The binder covers a largely helical surface of a bacterial cytochrome c, where hydrophobic patches lie among many lysines and an acidic loop. It is a nanobody, and it reaches this surface with all three of its CDR loops and a few framework residues.

Target sequence: MKKHIKLLTISSVLALTTWGAVSFAHSEHFTKNTRSAEQSYDFRTSTMSIYKWYLSPMGAMVKGKTEFNAKAFAQYAAGLEAIATINLLEGFPKESGEDHVDDSDAKEKIWSHWEDFETKYKNLQQEAKKLVATTKTGKEADIKAQFKKTAGACAACHKEYKTK

Starting nanobody: QVQLQESGGGLVQAGGSLRLSCAASGRTDDIDEMGWYRQAPGKERELVATIFLGIVEDYADSVRGRFTIARDNAKNTVYLQMNSLNPEDTAVYYCNAGDSFWFSKKGGDYWGQGTQVTVSS

The two are predicted to dock like this:
Amino acid sequence: MKKHIKLLTISSVLALTTWGAVSFAHSEHFTKNTRSAEQSYDFRTSTMSIYKWYLSPMGAMVKGKTEFNAKAFAQYAAGLEAIATINLLEGFPKESGEDHVDDSDAKEKIWSHWEDFETKYKNLQQEAKKLVATTKTGKEADIKAQFKKTAGACAACHKEYKTK
Amino acid sequence: QVQLQESGGGLVQAGGSLRLSCAASGRTDDIDEMGWYRQAPGKERELVATIFLGIVEDYADSVRGRFTIARDNAKNTVYLQMNSLNPEDTAVYYCNAGDSFWFSKKGGDYWGQGTQVTVSS
């Protein structure tokens, strides 16, 4: 007669205790974090500083302040597209605009017109992708024209949603 | 830190033209947008035209096709060419300049004193 009872008992106990303890312990260790209006303001303004870093040298080439260099332009365009993958909209929670954050000039109408605000940001993301694609195969004139469209997508949000 | 001086306003008959100028001086390195706003008596100040990064022009619908904004980079000056003027264009016109990057007042936001434009019928 074989030792069947010991094998079944050990296997059943190990499987039940290991699975249950691991699942329960991992789900209970962390407290939920929330983002304040001030933290969200810092996130969105920091993100905008990075956008400016990549846009400014491309803008200088397009308007003739610096010599056009297709290789350098392509590197700046790739950086712009990379930052555009960040979900900037997370930086605009309700009650984080100019009435709630002293240094902010984000209009309160952002939140009553959220769908339009979101559409405008998604359009910027799309224009940044088009810009990168154009830098790979386009002539200087095509690159400059696409940059103007991409910069225009940046300005569209500013026009509607920034206080003056 | 940044000073804006408008000029070129005045009295003109309907159908006429004016060219406004705005000269910027001081710490202009961080200015990435300039524009024109106007305020008629009893009305709120409204956008007329902007130029972003010196290359992206935008206009209010009421002036599109009649007004043109341009920047002279050599002189740090922005112009508003106003054609086919009508009495509804009568207002004080203000130059504005700022750092449009964005949703932050820390970059500075500067206004000129304003120049009167009066269009007679």

Residues are numbered sequentially along each chain, not by an antibody scheme. Every structure and every effect on binding described here comes from computation rather than experiment. Each step makes one or more swaps in the working design, the best nanobody so far, and is compared with it.

## Step 1: D109N

What happens when D109N removes a negative charge from the binder's CDR3?

Predicted binding is improved. The aspartate forms a salt bridge with target K164, which the asparagine only grazes. Elsewhere, binder I55 gains contact with target K148 and binder K105 hydrogen-bonds to the backbone of target D102, while some other packing is lost. The salt bridge seems dispensable, though the contacts do not clearly explain the gain. D109N is carried forward.

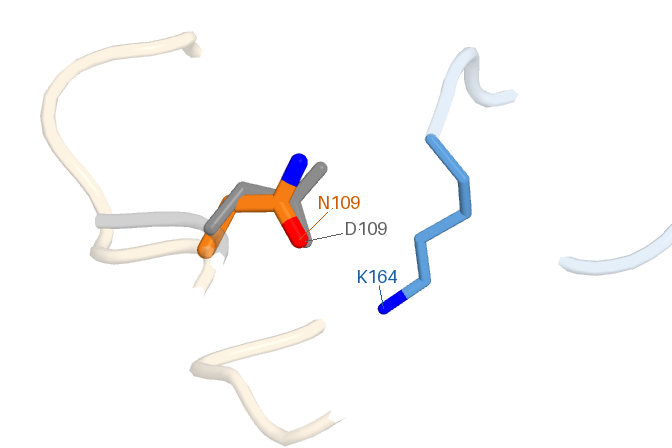
D109N beside target K164, with the old side chain gray, the new one orange and target residues blue. Each close-up shows one of several predicted models, with close polar atoms joined by dashes; only those that persist from model to model count as bonds in the text.

## Step 2: F101L

How does the design respond when F101L trades a CDR3 ring for a branched chain?

Computed binding holds about level. Leucine rests against target K52 and L55, as phenylalanine does, and also reaches target H158. This patch apparently accepts a nonaromatic hydrophobic group. The working design keeps F101.

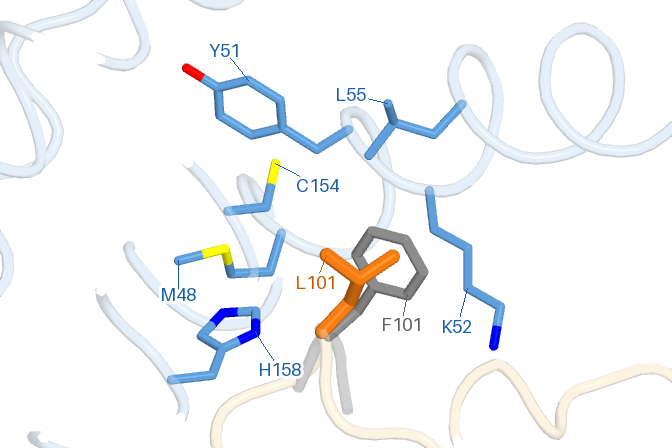
F101L among target Y51, K52, L55 and H158.

## Step 3: I55V/F103W/K106R

What do three conservative swaps across CDR2 and CDR3, I55V/F103W/K106R, add up to?

The variant outperforms the working design in silico. Each new residue keeps its predecessor's partners: valine touches target V62, K63, F147 and K148, tryptophan occupies the pocket of target M48, F92, A106, H158, Y161 and K162, and arginine pairs with target D103. Binder F101 also regains contact with target Y51, and binder S104 hydrogen-bonds to the backbone of target D103. A larger ring may fill the pocket better, but this step cannot assign credit. All three swaps are kept.

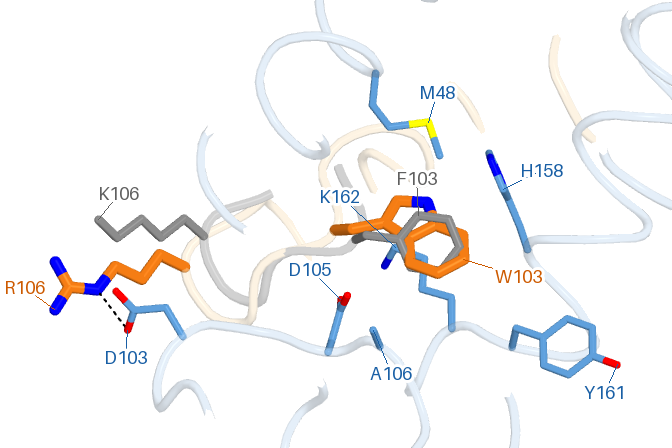
F103W and K106R with target M48, D103, H158, Y161 and K162.

## Step 4: G54R/S100E/S104T

G54R/S100E/S104T enlarges three small residues in CDR2 and CDR3. What follows?

Computed binding goes down sharply, and the nanobody shifts on the target. The arginine lies against target K63 but brings its positive charge near target K65. The glutamate loses the backbone hydrogen bond to target H158. The threonine still touches target Y41, but without serine's hydrogen bonds to target Y41, D103 and D105. Any of these could contribute, and all three swaps are dropped.

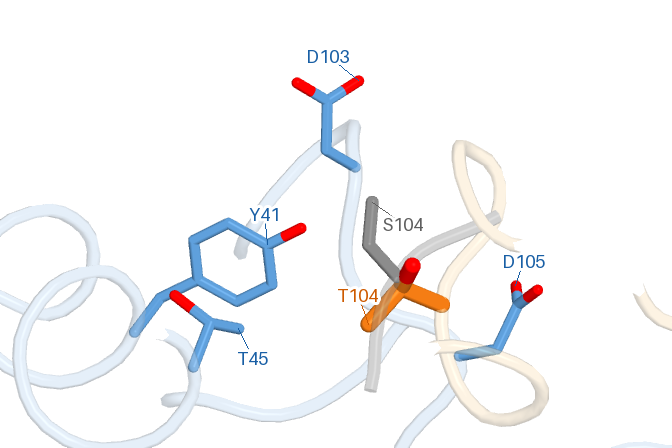
S104T with target Y41, T45, D103 and D105.

## Step 5: F101S/W102I/R106T

What if F101S/W102I/R106T shrinks three large CDR3 side chains?

The result is expected to be a much weaker binder. Binder F101 had covered target Y51, K52 and L55, binder W102 had touched target T45, and binder R106 had paired with target D103. No replacement holds a lasting contact, and the nanobody sits differently. Packing and charge pairing vanish together, so their costs cannot be separated here. The working design stands.

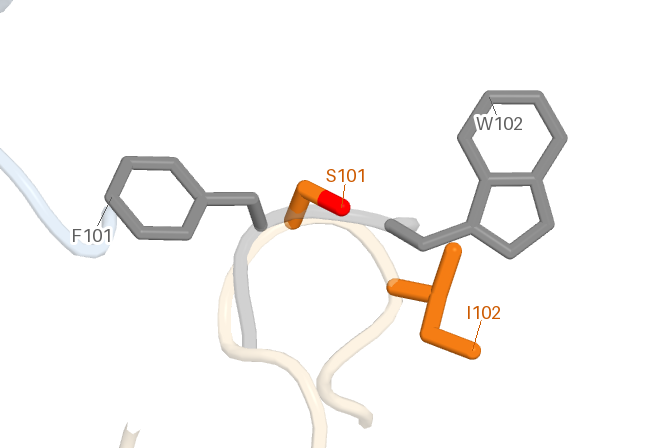
F101S and W102I, with the old binder laid onto the new pose.

## Step 6: W102S

Where does W102S, a lone swap from bulky to small in CDR3, leave the design?

It is predicted to boost binding. Tryptophan leans on target T45, whereas serine scarcely reaches it, so the contacts do not account for the gain. Perhaps a small polar residue lets the loop settle more comfortably. W102S joins the working design.

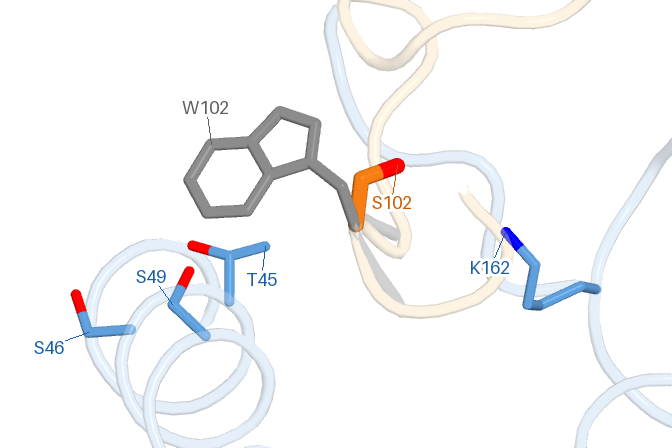
W102S near target T45, S46, S49 and K162.

## Step 7: D30S

What is the effect of removing a CDR1 charge with D30S?

Predicted binding is essentially unchanged. Serine gives up the salt bridge to target K52 but retains the backbone hydrogen bond. Binder D32 and D99 also pair with that lysine, which may make this charge redundant. D30 stays.

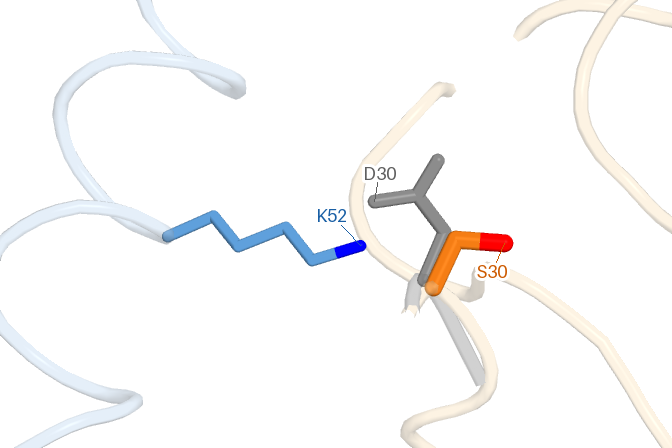
D30S beside target K52.

## Step 8: G54Y

G54Y puts an aromatic ring where CDR2 has a glycine. How does it compare?

The two designs perform about equally in silico. Glycine only brushes target K63, while tyrosine spreads over target G59, A60, K63 and K65 and hydrogen-bonds to the last. Meanwhile, binder S104 loses its backbone hydrogen bond to target D105. Gains in one loop may be offset in another, and the swap is not kept.

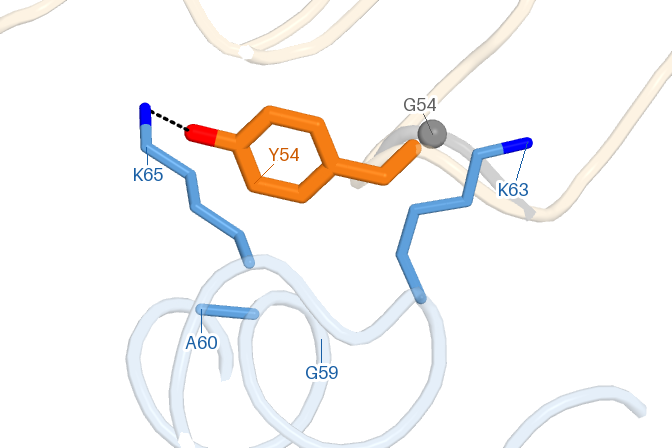
G54Y with target G59, A60, K63 and K65.

## Step 9: W103F

What happens when W103F restores the starting residue at this CDR3 position?

The reversal underperforms in silico. Phenylalanine keeps most of the pocket contacts and makes a backbone hydrogen bond with target D105. However, it misses target C157 and, lacking tryptophan's ring NH, the hydrogen bond to target H158. Binder D30, S100 and S104 also lose polar contacts. This isolates one swap from step 3 and suggests that tryptophan's size and donor both help. W103 remains.

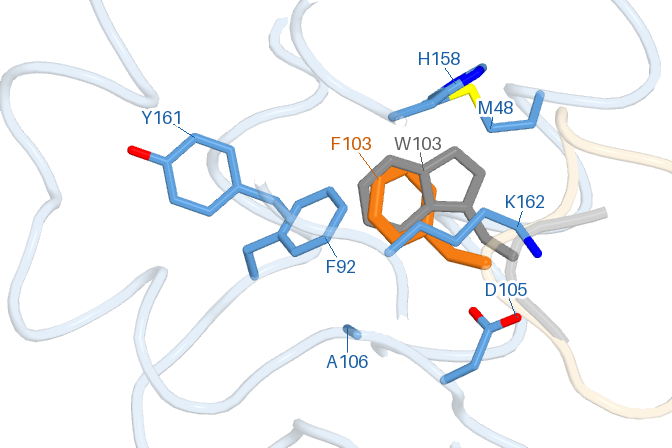
W103F among target M48, F92, D105, H158 and Y161.

## Step 10: S104F

How does CDR3 take S104F, which replaces a hydroxyl with a phenyl ring?

Predicted binding is greatly reduced. Serine hydrogen-bonds to target Y41 and the backbone of target D103, and through its own backbone to target D105. Phenylalanine merely rests on target Y41, and neighboring binder W103 and R106 lose some packing. The site seems to need a small residue that can hydrogen-bond, which would also fit step 4 if even threonine is too bulky. Serine is retained.

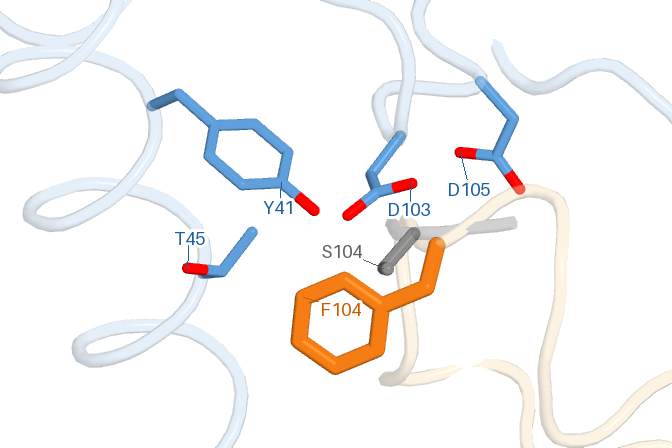
S104F with target Y41, T45, D103 and D105.

## Step 11: F52M

What comes of F52M, a flexible chain in place of a CDR2 ring?

Computed binding hardly moves. Methionine still covers target A151 and A155 but leaves target C154, which binder F101 now touches. Either hydrophobic side chain appears adequate over these small helix residues. The working design keeps F52.

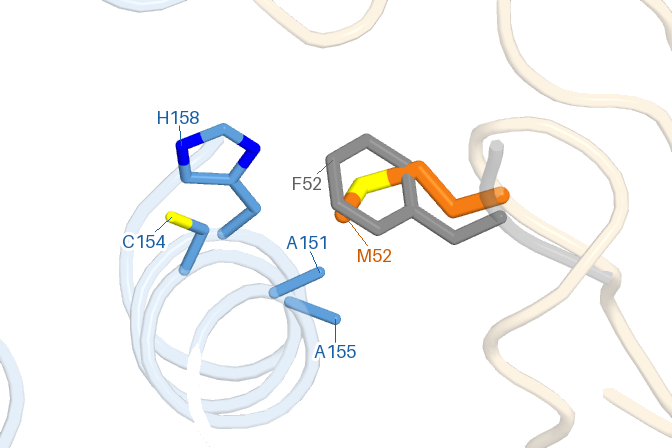
F52M against target A151, C154, A155 and H158.

## Step 12: K105R

K105R exchanges one positive CDR3 residue for another. Does it matter?

The variant is expected to bind about as well. Arginine gains a salt bridge with target E98 but loses contact with target S104 and the hydrogen bond to the backbone of target D102. The backbone-to-backbone bond with target D103 survives. The trade looks even, and binder K105 stays.

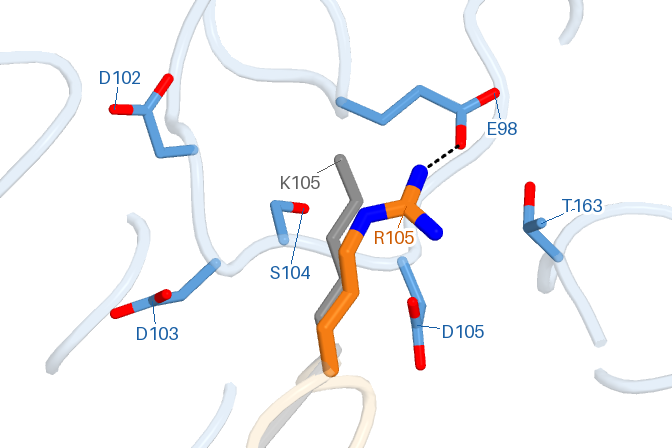
K105R with target E98, D102, D103 and S104.

## Step 13: R106T

What does the CDR3 swap R106T do on its own?

It is predicted to diminish binding severely. Arginine lies along target D103 and forms a salt bridge with it, while the short, neutral threonine finds no stable partner. Binder S104 also loses its packing against target Y41 and its bond to the backbone of target D103. The charge pair probably steadies this stretch of CDR3. Its loss could suffice to explain step 5, leaving the other swaps there unresolved. R106T is discarded.

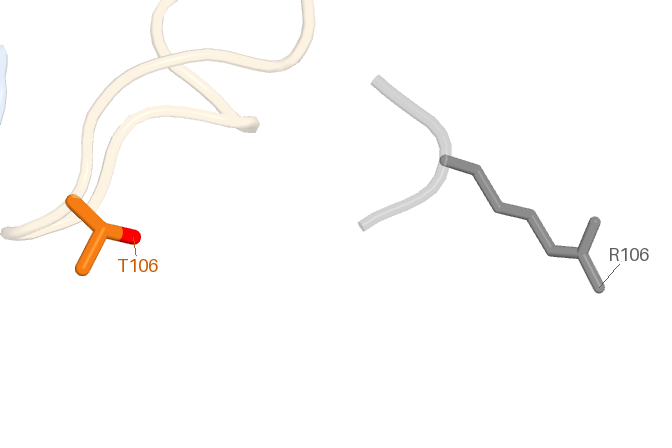
R106T, with the old binder laid onto the new pose.

## Step 14: K105H

How does a mostly neutral ring fare in CDR3 with K105H?

Predicted binding stays much the same. Histidine preserves lysine's hydrogen bonds to the backbones of target D102 and D103, loses contact with target S104 and adds a bond to target D105. Together with step 12, this suggests that backbone pairing matters more here than the particular side chain. The swap is not adopted.

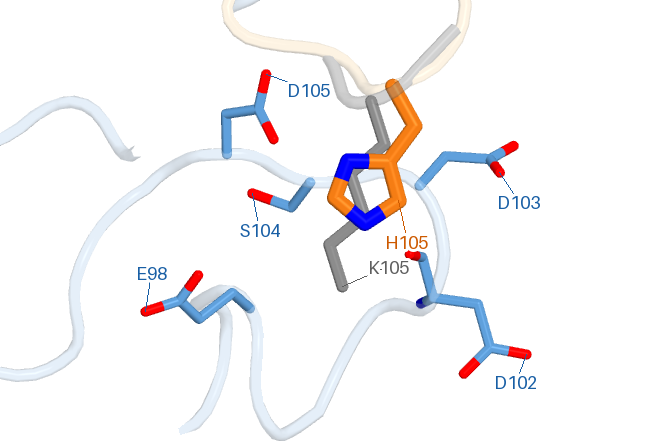
K105H with target D102, D103, S104 and D105.

## Step 15: W103H

What if W103H gives CDR3 a smaller ring that still carries an NH?

Computed binding goes down steeply. Histidine hydrogen-bonds to target H158 and touches target M48 and K162, as tryptophan does, but no longer reaches target F92, A106, C157 or Y161. A new backbone bond to target Y41 does not compensate. Since phenylalanine costs less, filling the pocket with hydrophobic bulk seems more important than the hydrogen bond. Tryptophan stays.

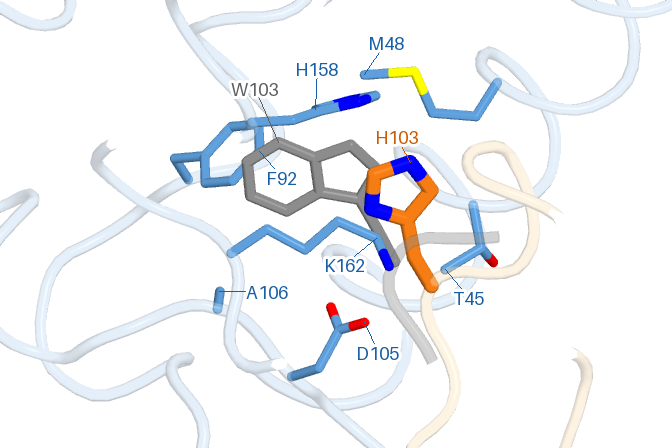
W103H among target M48, F92, A106, H158 and K162.

## Step 16: R106K

R106K returns this CDR3 position to lysine. With what result?

The variant roughly matches the working design in silico. Lysine reproduces arginine's packing and salt bridge with target D103, so either long, positive side chain seems to serve. K106R therefore probably contributed little in step 3. The working design keeps arginine.

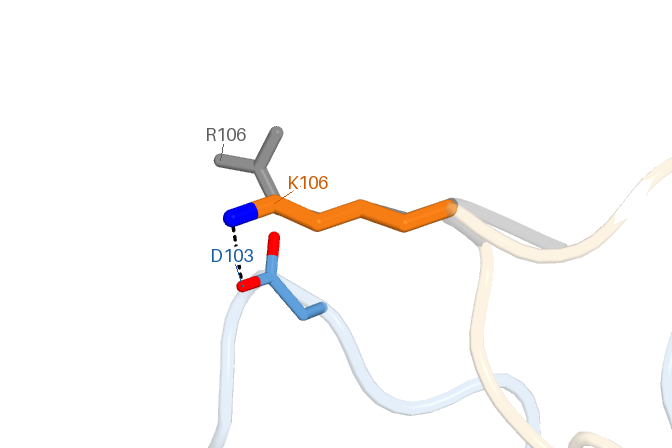
R106K beside target D103.

## Step 17: F101M

How does methionine compare with phenylalanine in the CDR3 swap F101M?

There is no appreciable change in predicted binding. Methionine covers target Y51, K52 and L55 as before and adds target H158, while binder S100 loses its hydrogen bonds to that histidine. As with leucine, another sizable hydrophobic residue appears sufficient. F101 is retained.

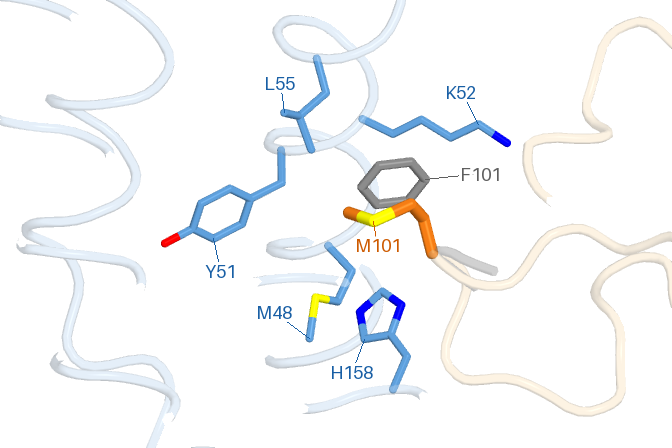
F101M among target Y51, K52, L55 and H158.

## The resulting design

The best design overall carries I55V/W102S/F103W/K106R/D109N and is expected to be a far stronger binder than the starting nanobody.

Its sequence: QVQLQESGGGLVQAGGSLRLSCAASGRTDDIDEMGWYRQAPGKERELVATIFLGVVEDYADSVRGRFTIARDNAKNTVYLQMNSLNPEDTAVYYCNAGDSFSWSKRGGNYWGQGTQVTVSS

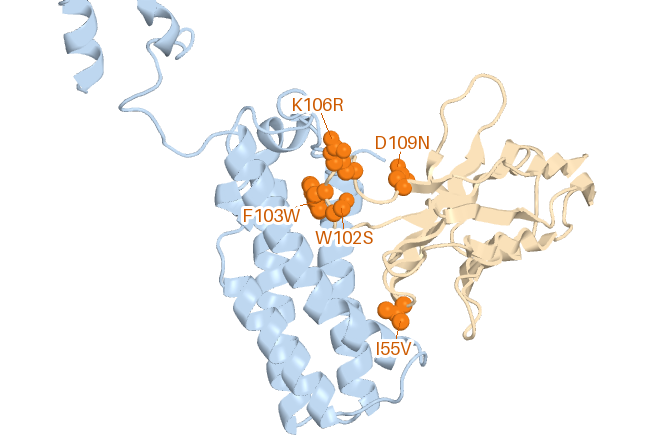
The whole final complex, with the target pale blue, the binder pale orange and side chains that differ from the start as orange spheres.

## What this target wants

The predictions favor an interface built around binder positions 103, 104 and 106. Position 103 does best with tryptophan, which fills the pocket around target M48, F92 and Y161 and hydrogen-bonds to target H158. Position 104 favors serine, linking target Y41 to the acidic loop. Position 106 calls for arginine or lysine opposite target D103.

Other binder positions are more permissive in the models. Phenylalanine, leucine and methionine all serve at 101, phenylalanine or methionine at 52, and lysine, arginine or histidine at 105. Serine is favored over tryptophan at 102, and asparagine over aspartate at 109, although each touches the target less.

The predictions argue against a smaller ring at binder position 103, bulk at 104 and a short neutral residue at 106. Extra contacts elsewhere, such as those of tyrosine at binder position 54, need not improve computed binding.